The target is phosphoribosylpyrophosphate synthetase from Bacteroidota.

Target sequence: MTKRSYTSLSEAVNDLVKEGYKENFRSEIDFIKALHSGHTYKPEDLVITEIFRFEGMTNPADSTELFVIETKDGVRGTMVVSFGAKHSQNEDLIRRIEVNRNSF

Starting nanobody, numbered sequentially rather than by an antibody scheme: QVQLVESGGGLVQAGGSLKVSCAASGRSSGLVVMAWFRQAPGKEREFVSGIVGFFIIKYADSVKGRFTISRDNTKNTVSLQMDSLKPEDTAVYYCAAAYNLTGNIVSEEAYDYWGQGTQVTVSS

Here is the predicted structure of the unmutated complex.
């Protein structure tokens, strides 16, 4: 298994799309939405298999993470998660997503 | 390159509390996973608790409800508050870290950087 390394969020997303991670997930108030299909998921229906972190250039507290996600029904995609003062994502919902990784 | 240094270990009576801390230096702001492992004499090193990403937290069942992990991103420090300590918690506590989530976070293989360890001894 080759470890992946990326210097930017766009590089990571582009590479993951090429590898079949084509869905774009977004955390809503009570569910995770697949933006391309429109399907909604409970956090218990998802697993995070990889996380990449990208630091904010001006303020490190504004860092971004890219979650690599697989669903129970076999959908693969990514979700952008932000940390810092200007976020609308539901942190309690995201904390319920299982982090479970086989080989990379 | 990351360097991890544990502190705060010591001797404490059963039922007491102790806080251990791990300072990360070098290229430490990009660490996605930081965790605590422990190794008792004659036993394999085992996962205790970890922080994944900004705010995802996991605990081993044996410490759940008694131990609290926290991370201070401005100081690049992860801490483990250990309450209601038992003699069974006696071990060397190791800080571990990785830039990316790789493998199962309870497995030693998921971590690239390790501290030297700090001894926690719980007397009856």
């Amino acid at each position: 298994m080759t470890k992946r390394s990326y210097t930017s969020l766009s590089e990571a997303v582009n590479d993951l799309v090429k590898e079949g991670y084509k869905e774009n997930f977004r955390s809503e108030i009570d569910f995770i939405k697949a933006l391309h299909s429109g399907h909604t998921y409970k956090p218990e229906d998802l697993v995070i298999t990889e996380i990449f972190r990208f630091e904010g250039m001006t303020n490190p507290a504004d860092s971004t993470e890219l979650f690599v996600i697989e669903t129970k029904d076999g959908v693969r995609g990514t979700m952008v998660v932000s940390f810092g003062a200007k976020h609308s994502q539901n942190e309690d919902l995201i904390r319920r997503i299982e982090v479970n990784r086989n080989s990379f | 390159q990351v360097q991890l240094v544990e502190s705060g270990g010591g001797l404490v009576q059963a039922g007491g509390s102790l806080k251990v801390s791990c300072a990360a230096s070098g290229r430490s702001s990009g660490l996605v996973v930081m965790a605590w492992f422990r190794q008792a004499p004659g036993k394999e090193r085992e996962f205790v608790s970890g922080i994944v990403g900004f705010f995802i937290i996991k605990y081993a069942d044996s410490v759940k409800g008694r131990f609290t992990i926290s991370r201070d991103n401005t100081k690049n420090t992860v801490s483990l508050q250990m309450d209601s300590l038992k003699p069974e918690d006696t071990a060397v506590y190791y800080c571990a870290a990785a830039y990316n989530l790789t493998g199962n976070i309870v497995s030693e293989e998921a971590y690239d950087y390790w501290g030297q360890g700090t001894q926690v001894t719980v007397s009856s």

Every structure and binding outcome here is a computed prediction, and none has been measured.

Might a variant with T to R at position 102, in CDR3, be expected to bind the target more poorly?

Result: No, predicted binding is similar. The binder's T102 rests against target K3, whereas the arginine only brushes target M1. Giving up that contact seems to cost little, and the starting design remains the current lead.

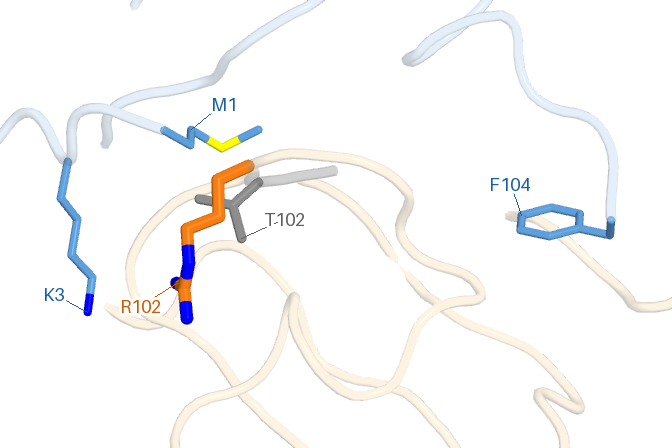
T to R at position 102 near target M1, K3 and F104, with the old side chain gray, the new one orange and target residues blue. These views use one predicted model apiece and draw its polar contacts as dashes; the text counts only contacts that most of the models share.

Would G to S at position 103 likely compromise the binder's hold on the target?

Result: Unlikely; the modelled hold stays about the same. Either residue at this CDR3 position just grazes target R101. Binder N100 loses touch with target F52, and binder L101 with target E50, without evident penalty. The edit is not kept.

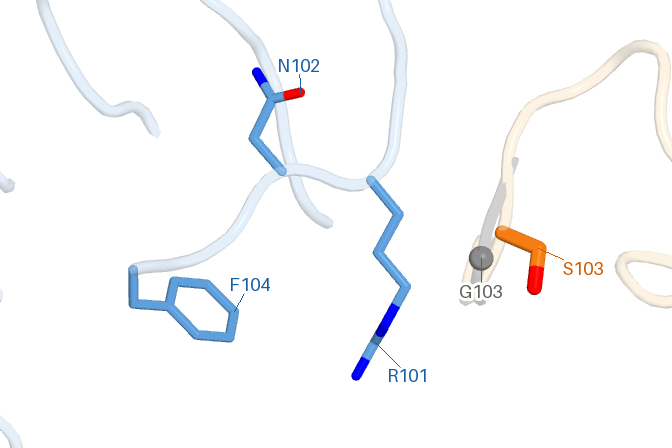
G to S at position 103, with target R101, N102 and F104.

Does F to H at position 54, in CDR2, compromise binding?

Result: Yes, predicted binding suffers. The binder's F54 nestles among target R53, S63, T64, E65, V81, S82 and F83, and its backbone hydrogen-bonds to E65. With histidine, no reliable bound arrangement emerges. A smaller, more polar ring probably fills this site less well, so phenylalanine stays.

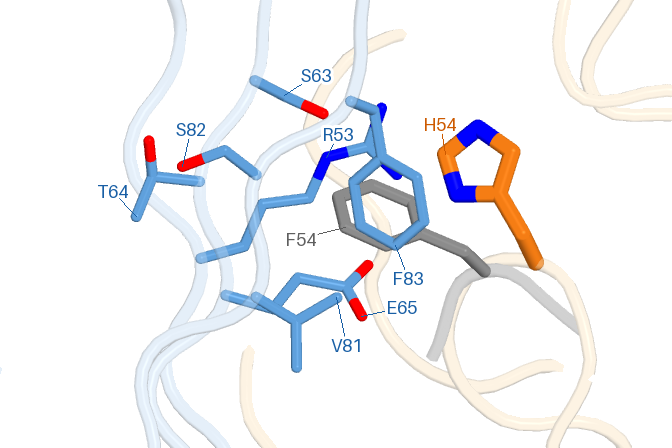
F to H at position 54, with target R53, S63 to E65 and V81 to F83.

Does the binder bind better with F to S at position 55, G to E at position 103 and N to D at position 104?

Result: No, it is predicted to bind worse, and its placement becomes uncertain. In the current lead, F55 of CDR2 lies against target V81, E91, I94 and R95, while binder G103 and N104 only skim the target near R101. Losing the large ring is a plausible cause, but the two new acidic residues could also contribute. All three edits are dropped.

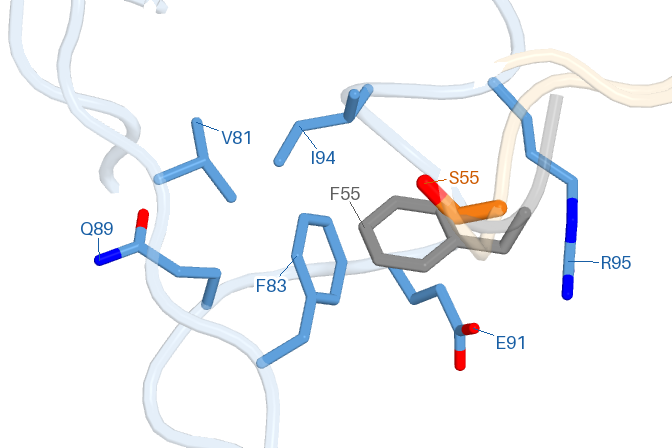
F to S at position 55, with target V81, F83, Q89, E91, I94 and R95.

Would F to K at position 54 hurt how this binder sticks to the target?

Result: Yes, it is predicted to hurt, again leaving no trustworthy model of the complex. Lysine could in principle pair with target E65, but a flexible, charged chain offers little of phenylalanine's flat, nonpolar surface. Together with the histidine round, this suggests the site prefers a hydrophobic ring. F54 stays.

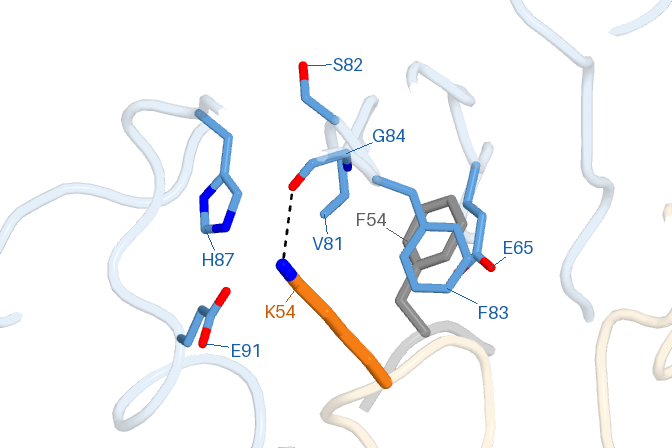
F to K at position 54, with target E65, V81 to G84, H87 and E91.

Is the variant with I to Y at position 105 a stronger binder?

Result: Yes, it is predicted to be much stronger. The isoleucine in CDR3 hardly reaches target V99, whereas tyrosine settles against both V99 and N100 of the target. The broader ring probably covers loop surface that was underused, outweighing a lost contact between binder L101 and target E50. This variant becomes the current lead.

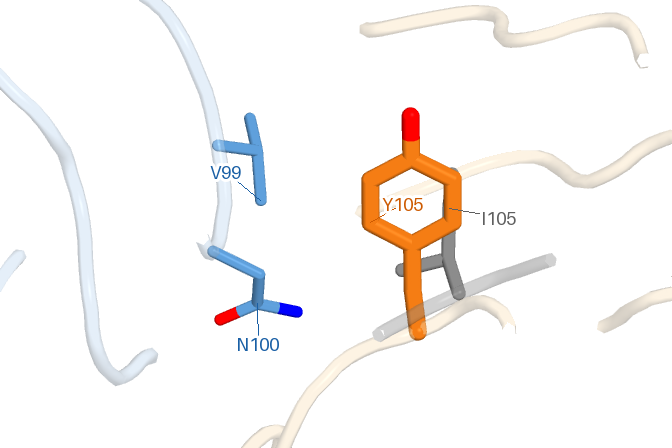
I to Y at position 105, with target V99 and N100.

Might K to R at position 58, in CDR2, be expected to weaken binding?

Result: No, binding should be similar. The lysine leans on target V99, while arginine instead hydrogen-bonds to the backbone of target R95 and I97. Arginine is well suited to reaching backbone carbonyls, but the exchange appears roughly even, and the current lead keeps its lysine.

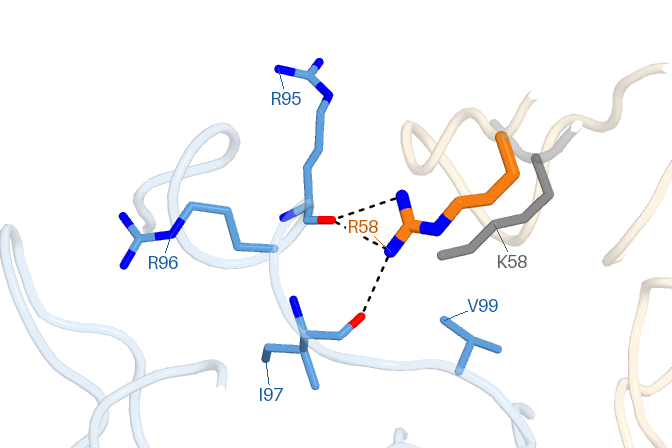
K to R at position 58, with target R95, R96, I97 and V99.

Would G to L at position 53, Y to D at position 99 and N to S at position 104 likely compromise the binder's hold?

Result: Yes, a weaker hold is expected. In CDR2, L53 presses against target E65, F67 and F83, where glycine made only faint contact. However, the neighboring F54 loses target R53 and S63, and binder L31 loses its backbone hydrogen bond to R53. In CDR3, neither residue at position 99 engages the target steadily, and S104 loosens the contact with target N100.

New contacts form elsewhere, including binder F54 with target E91, but evidently do not compensate. Leucine may crowd F54, though no edit is tested alone here. None is kept.

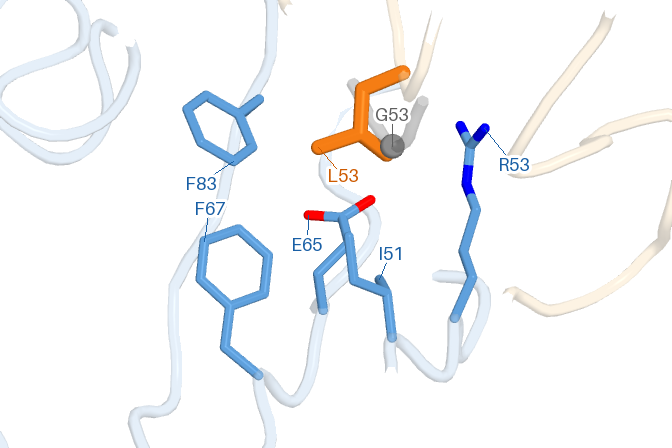
G to L at position 53, with target I51, R53, E65, F67 and F83.

Does L to Y at position 101, in CDR3, compromise binding?

Result: No, predicted binding is intact, at about the same level. Both residues lie against target I51 and share a backbone-to-backbone hydrogen bond with it. Tyrosine trades contact with target N100 for V99, including a hydrogen bond to its backbone. Binder T102 and G103 gain hydrogen bonds too, while binder N100 loses target F52. The extra bonds bring no clear benefit, so leucine stays.

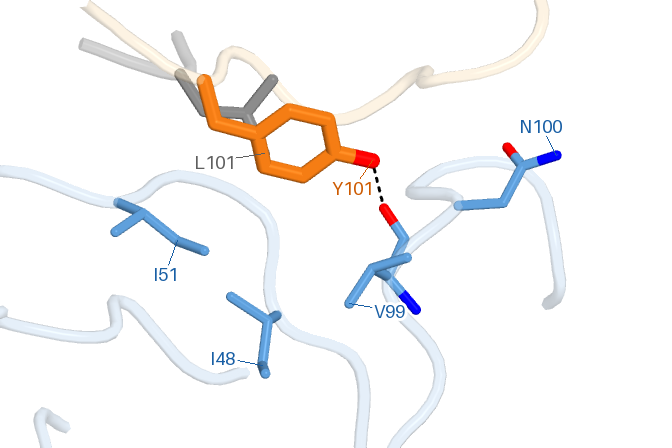
L to Y at position 101, with target I48, I51, V99 and N100.

Does the binder bind better with Y to T at position 105?

Result: No, it is predicted to bind far worse. Threonine scarcely reaches target V99 and N100, which the tyrosine covers. Around target V99, binder V52 gains contact and binder K58 loses it. Both isoleucine and threonine are short and branched, and both fall well behind tyrosine, suggesting that the ring's reach and area matter. Y105 stays.

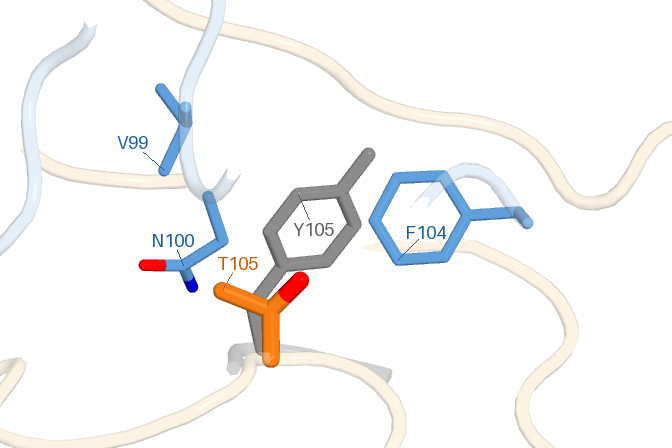
Y to T at position 105, with target V99, N100 and F104.

Would F to Y at position 54, F to W at position 55 and T to P at position 102 hurt how the binder sticks?

Result: Yes, they are predicted to hurt badly, and the binder shifts on the target. Y54 keeps the backbone bond to target E65, but its ring retains only F83 from the old pocket. W55 adds target F67 but loses the backbone bond to R95. P102 gives up threonine's contact, which in this lead is with target F52.

Binder G30 also loses its bond to target E55, and binder I56 leaves F67. The disrupted site around position 54 is a likely contributor, but the three edits cannot be separated, and all are discarded.

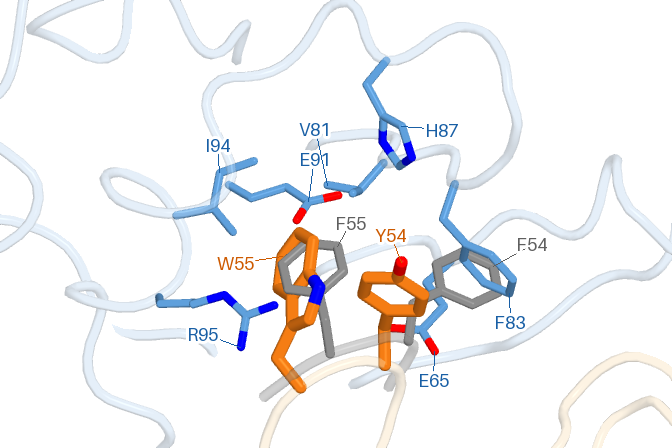
F to Y at position 54 and F to W at position 55, with target E65, V81, F83, H87, E91, I94 and R95.

Is the variant with Y to W at position 99 a stronger binder?

Result: No, it is expected to bind about as well. Neither ring at this CDR3 position makes lasting contact with the target. Small gains elsewhere, binder V52 with target V99 and binder L101 with target E50, leave the outcome unchanged. The edit is not adopted.

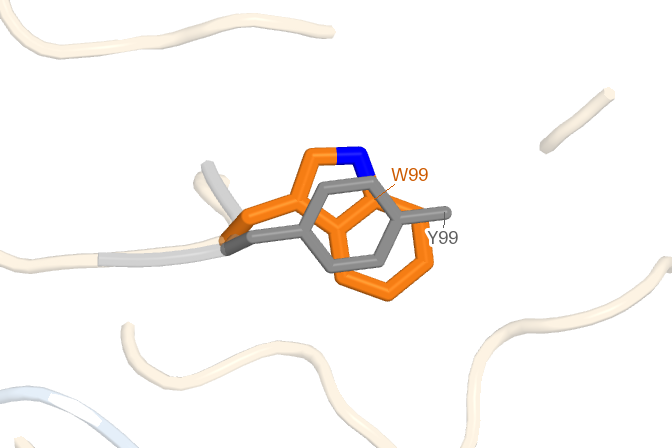
Y to W at position 99, with no target residue close enough to be drawn.

Might F to Q at position 55, Y to E at position 111 and D to K at position 112 be expected to weaken binding?

Result: Yes, much poorer binding is expected, with no dependable placement of the binder. Glutamine removes the ring that lies against target V81 and I94. In CDR3, Y111 only grazes target K3, but D112 forms a salt bridge with it, and lysine would replace that attraction with like charges. Either loss could matter, and the current lead stands.

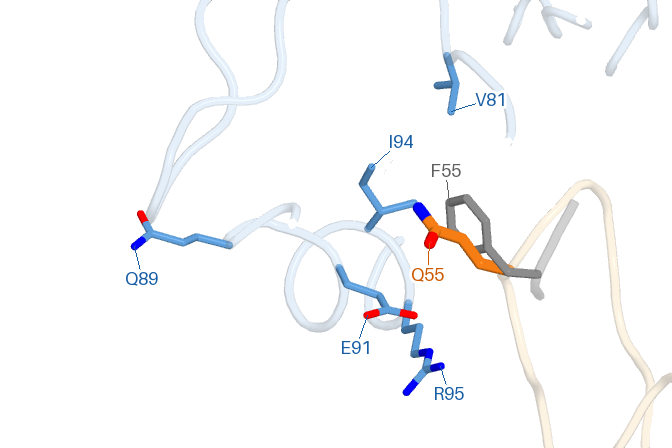
F to Q at position 55, with target V81, Q89, E91, I94 and R95.

Would N to A at position 100, in CDR3, likely compromise the binder's hold?

Result: Unlikely; the hold is predicted to tighten. Both residues sit against target F52, so the contacts do not explain the gain. One possibility is that a small methyl group suits this aromatic neighbor better than an amide that must shed water. A100 joins Y105 in the current lead.

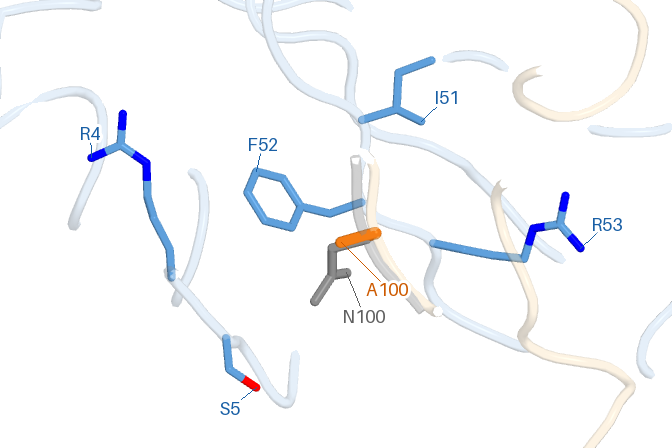
N to A at position 100, with target R4, S5, I51, F52 and R53.

Does F to D at position 55 compromise binding?

Result: Yes, predicted binding is weaker. Aspartate forms a salt bridge with target R95, but also sits close to the like-charged E91 and gives up the nonpolar contacts with V81 and I94. Binder G30 loses its bond to target E55, and binder I56 loses F67. The new charge pair seems a poor substitute for the ring, so F55 stays.

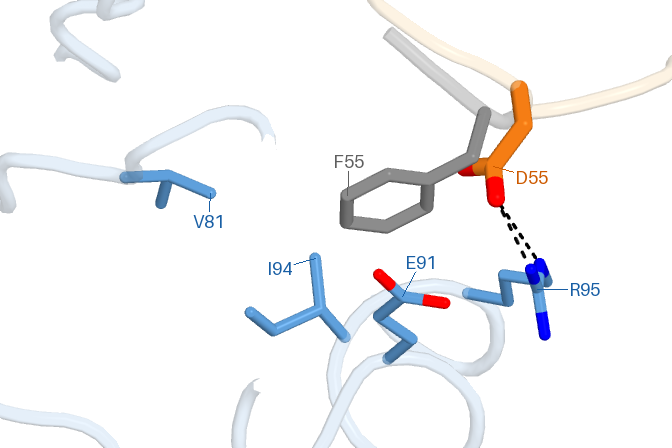
F to D at position 55, with target V81, E91, I94 and R95.

Does the binder bind better with F to W at position 55 alone?

Result: No, predicted binding is about the same. Tryptophan keeps target E91, I94 and R95, swaps V81 for F83, and adds a hydrogen bond to E91. Meanwhile, binder F54 loses target S82 and binder I56 loses F67. The site appears to accept either large aromatic, so tryptophan by itself is unlikely to explain the earlier drop alongside Y54 and P102. Phenylalanine is retained.

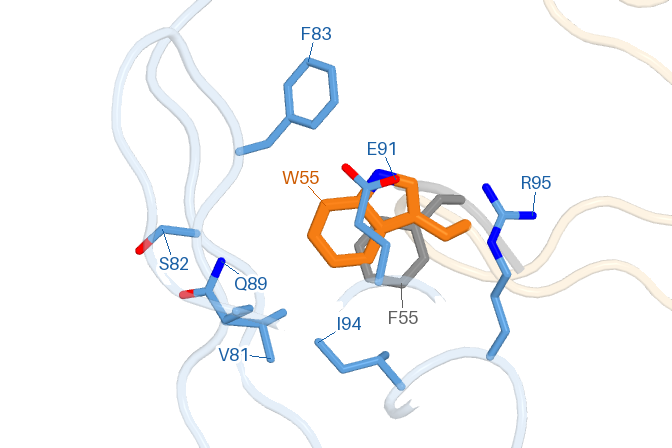
F to W at position 55, with target V81, S82, F83, Q89, E91, I94 and R95.

Would K to R at position 58, V to L at position 106 and A to L at position 110 hurt how the binder sticks?

Result: No, together they are predicted to help. R58 again bonds to the backbone of target R95 and I97. In CDR3, two positions without steady contacts now engage: L106 lies against target R101, and the backbone of L110 hydrogen-bonds to target K3. Binder I56 also gains target I94, and binder L101 regains E50.

Arginine alone made little difference in an earlier lead, which points toward the leucines or the combination without singling out an edit. All three enter the current lead.

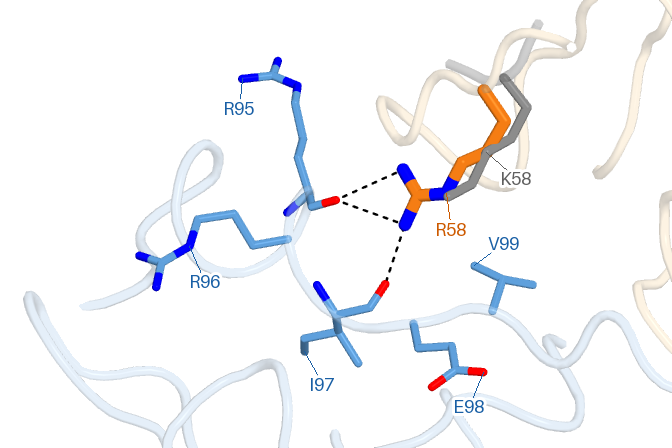
K to R at position 58, with target R95, R96, I97, E98 and V99.

Is the variant with V to A at position 32, in CDR1, a stronger binder?

Result: No, it is predicted to bind about as well. Valine rests against target I51 and R53, while alanine only brushes R53 and E65. This contact seems dispensable, but trimming it gains nothing, so valine stays.

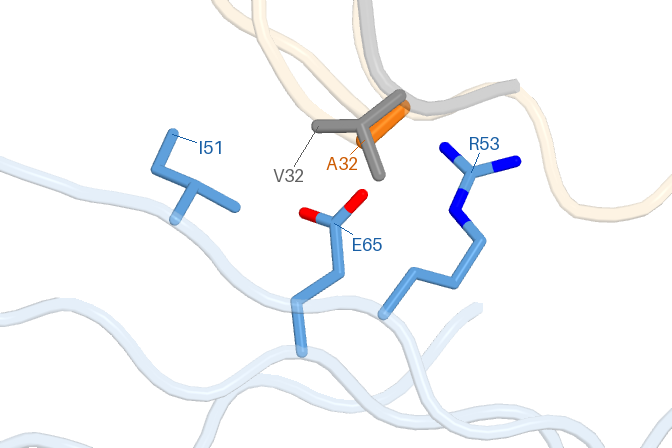
V to A at position 32, with target I51, R53 and E65.

The best design overall carries K to R at position 58, N to A at position 100, I to Y at position 105, V to L at position 106 and A to L at position 110. It is predicted to bind far better than the start, with a confidently modelled interface.

Final sequence: QVQLVESGGGLVQAGGSLKVSCAASGRSSGLVVMAWFRQAPGKEREFVSGIVGFFIIRYADSVKGRFTISRDNTKNTVSLQMDSLKPEDTAVYYCAAAYALTGNYLSEELYDYWGQGTQVTVSS

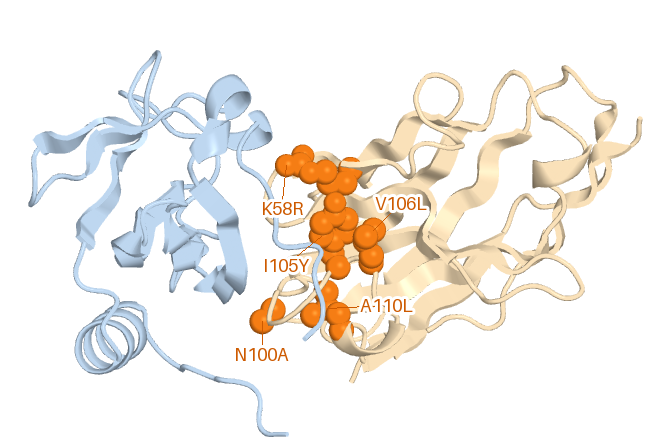
The whole final complex, with the target pale blue, the binder pale orange and side chains that differ from the start as orange spheres.

For this target, the predictions favor three aromatic anchors on the binder. Position 54 does best with phenylalanine, set among target R53, S63 to E65 and V81 to F83. Position 55 accepts phenylalanine or tryptophan against target E91, I94 and R95. Position 105 favors tyrosine, reaching the target loop around V99.

Around these, the predictions favor alanine at binder position 100 beside target F52, leucine or tyrosine at 101 along target I51, and R58, L106 and L110 as a set. The best design also retains CDR1's hydrogen bonds to target R53 and E55, and the salt bridge from binder D112 to target K3.

They disfavor histidine or lysine at binder position 54, aspartate at 55 and short branched side chains at 105. Bulk at 53, small or polar residues at 55 more generally, and charge reversal at 112 deserve caution, though that evidence comes largely from combined edits. Extra hydrogen bonds or a new salt bridge do not by themselves improve predicted binding here, and the clearest gain comes from an aromatic ring covering more of the target.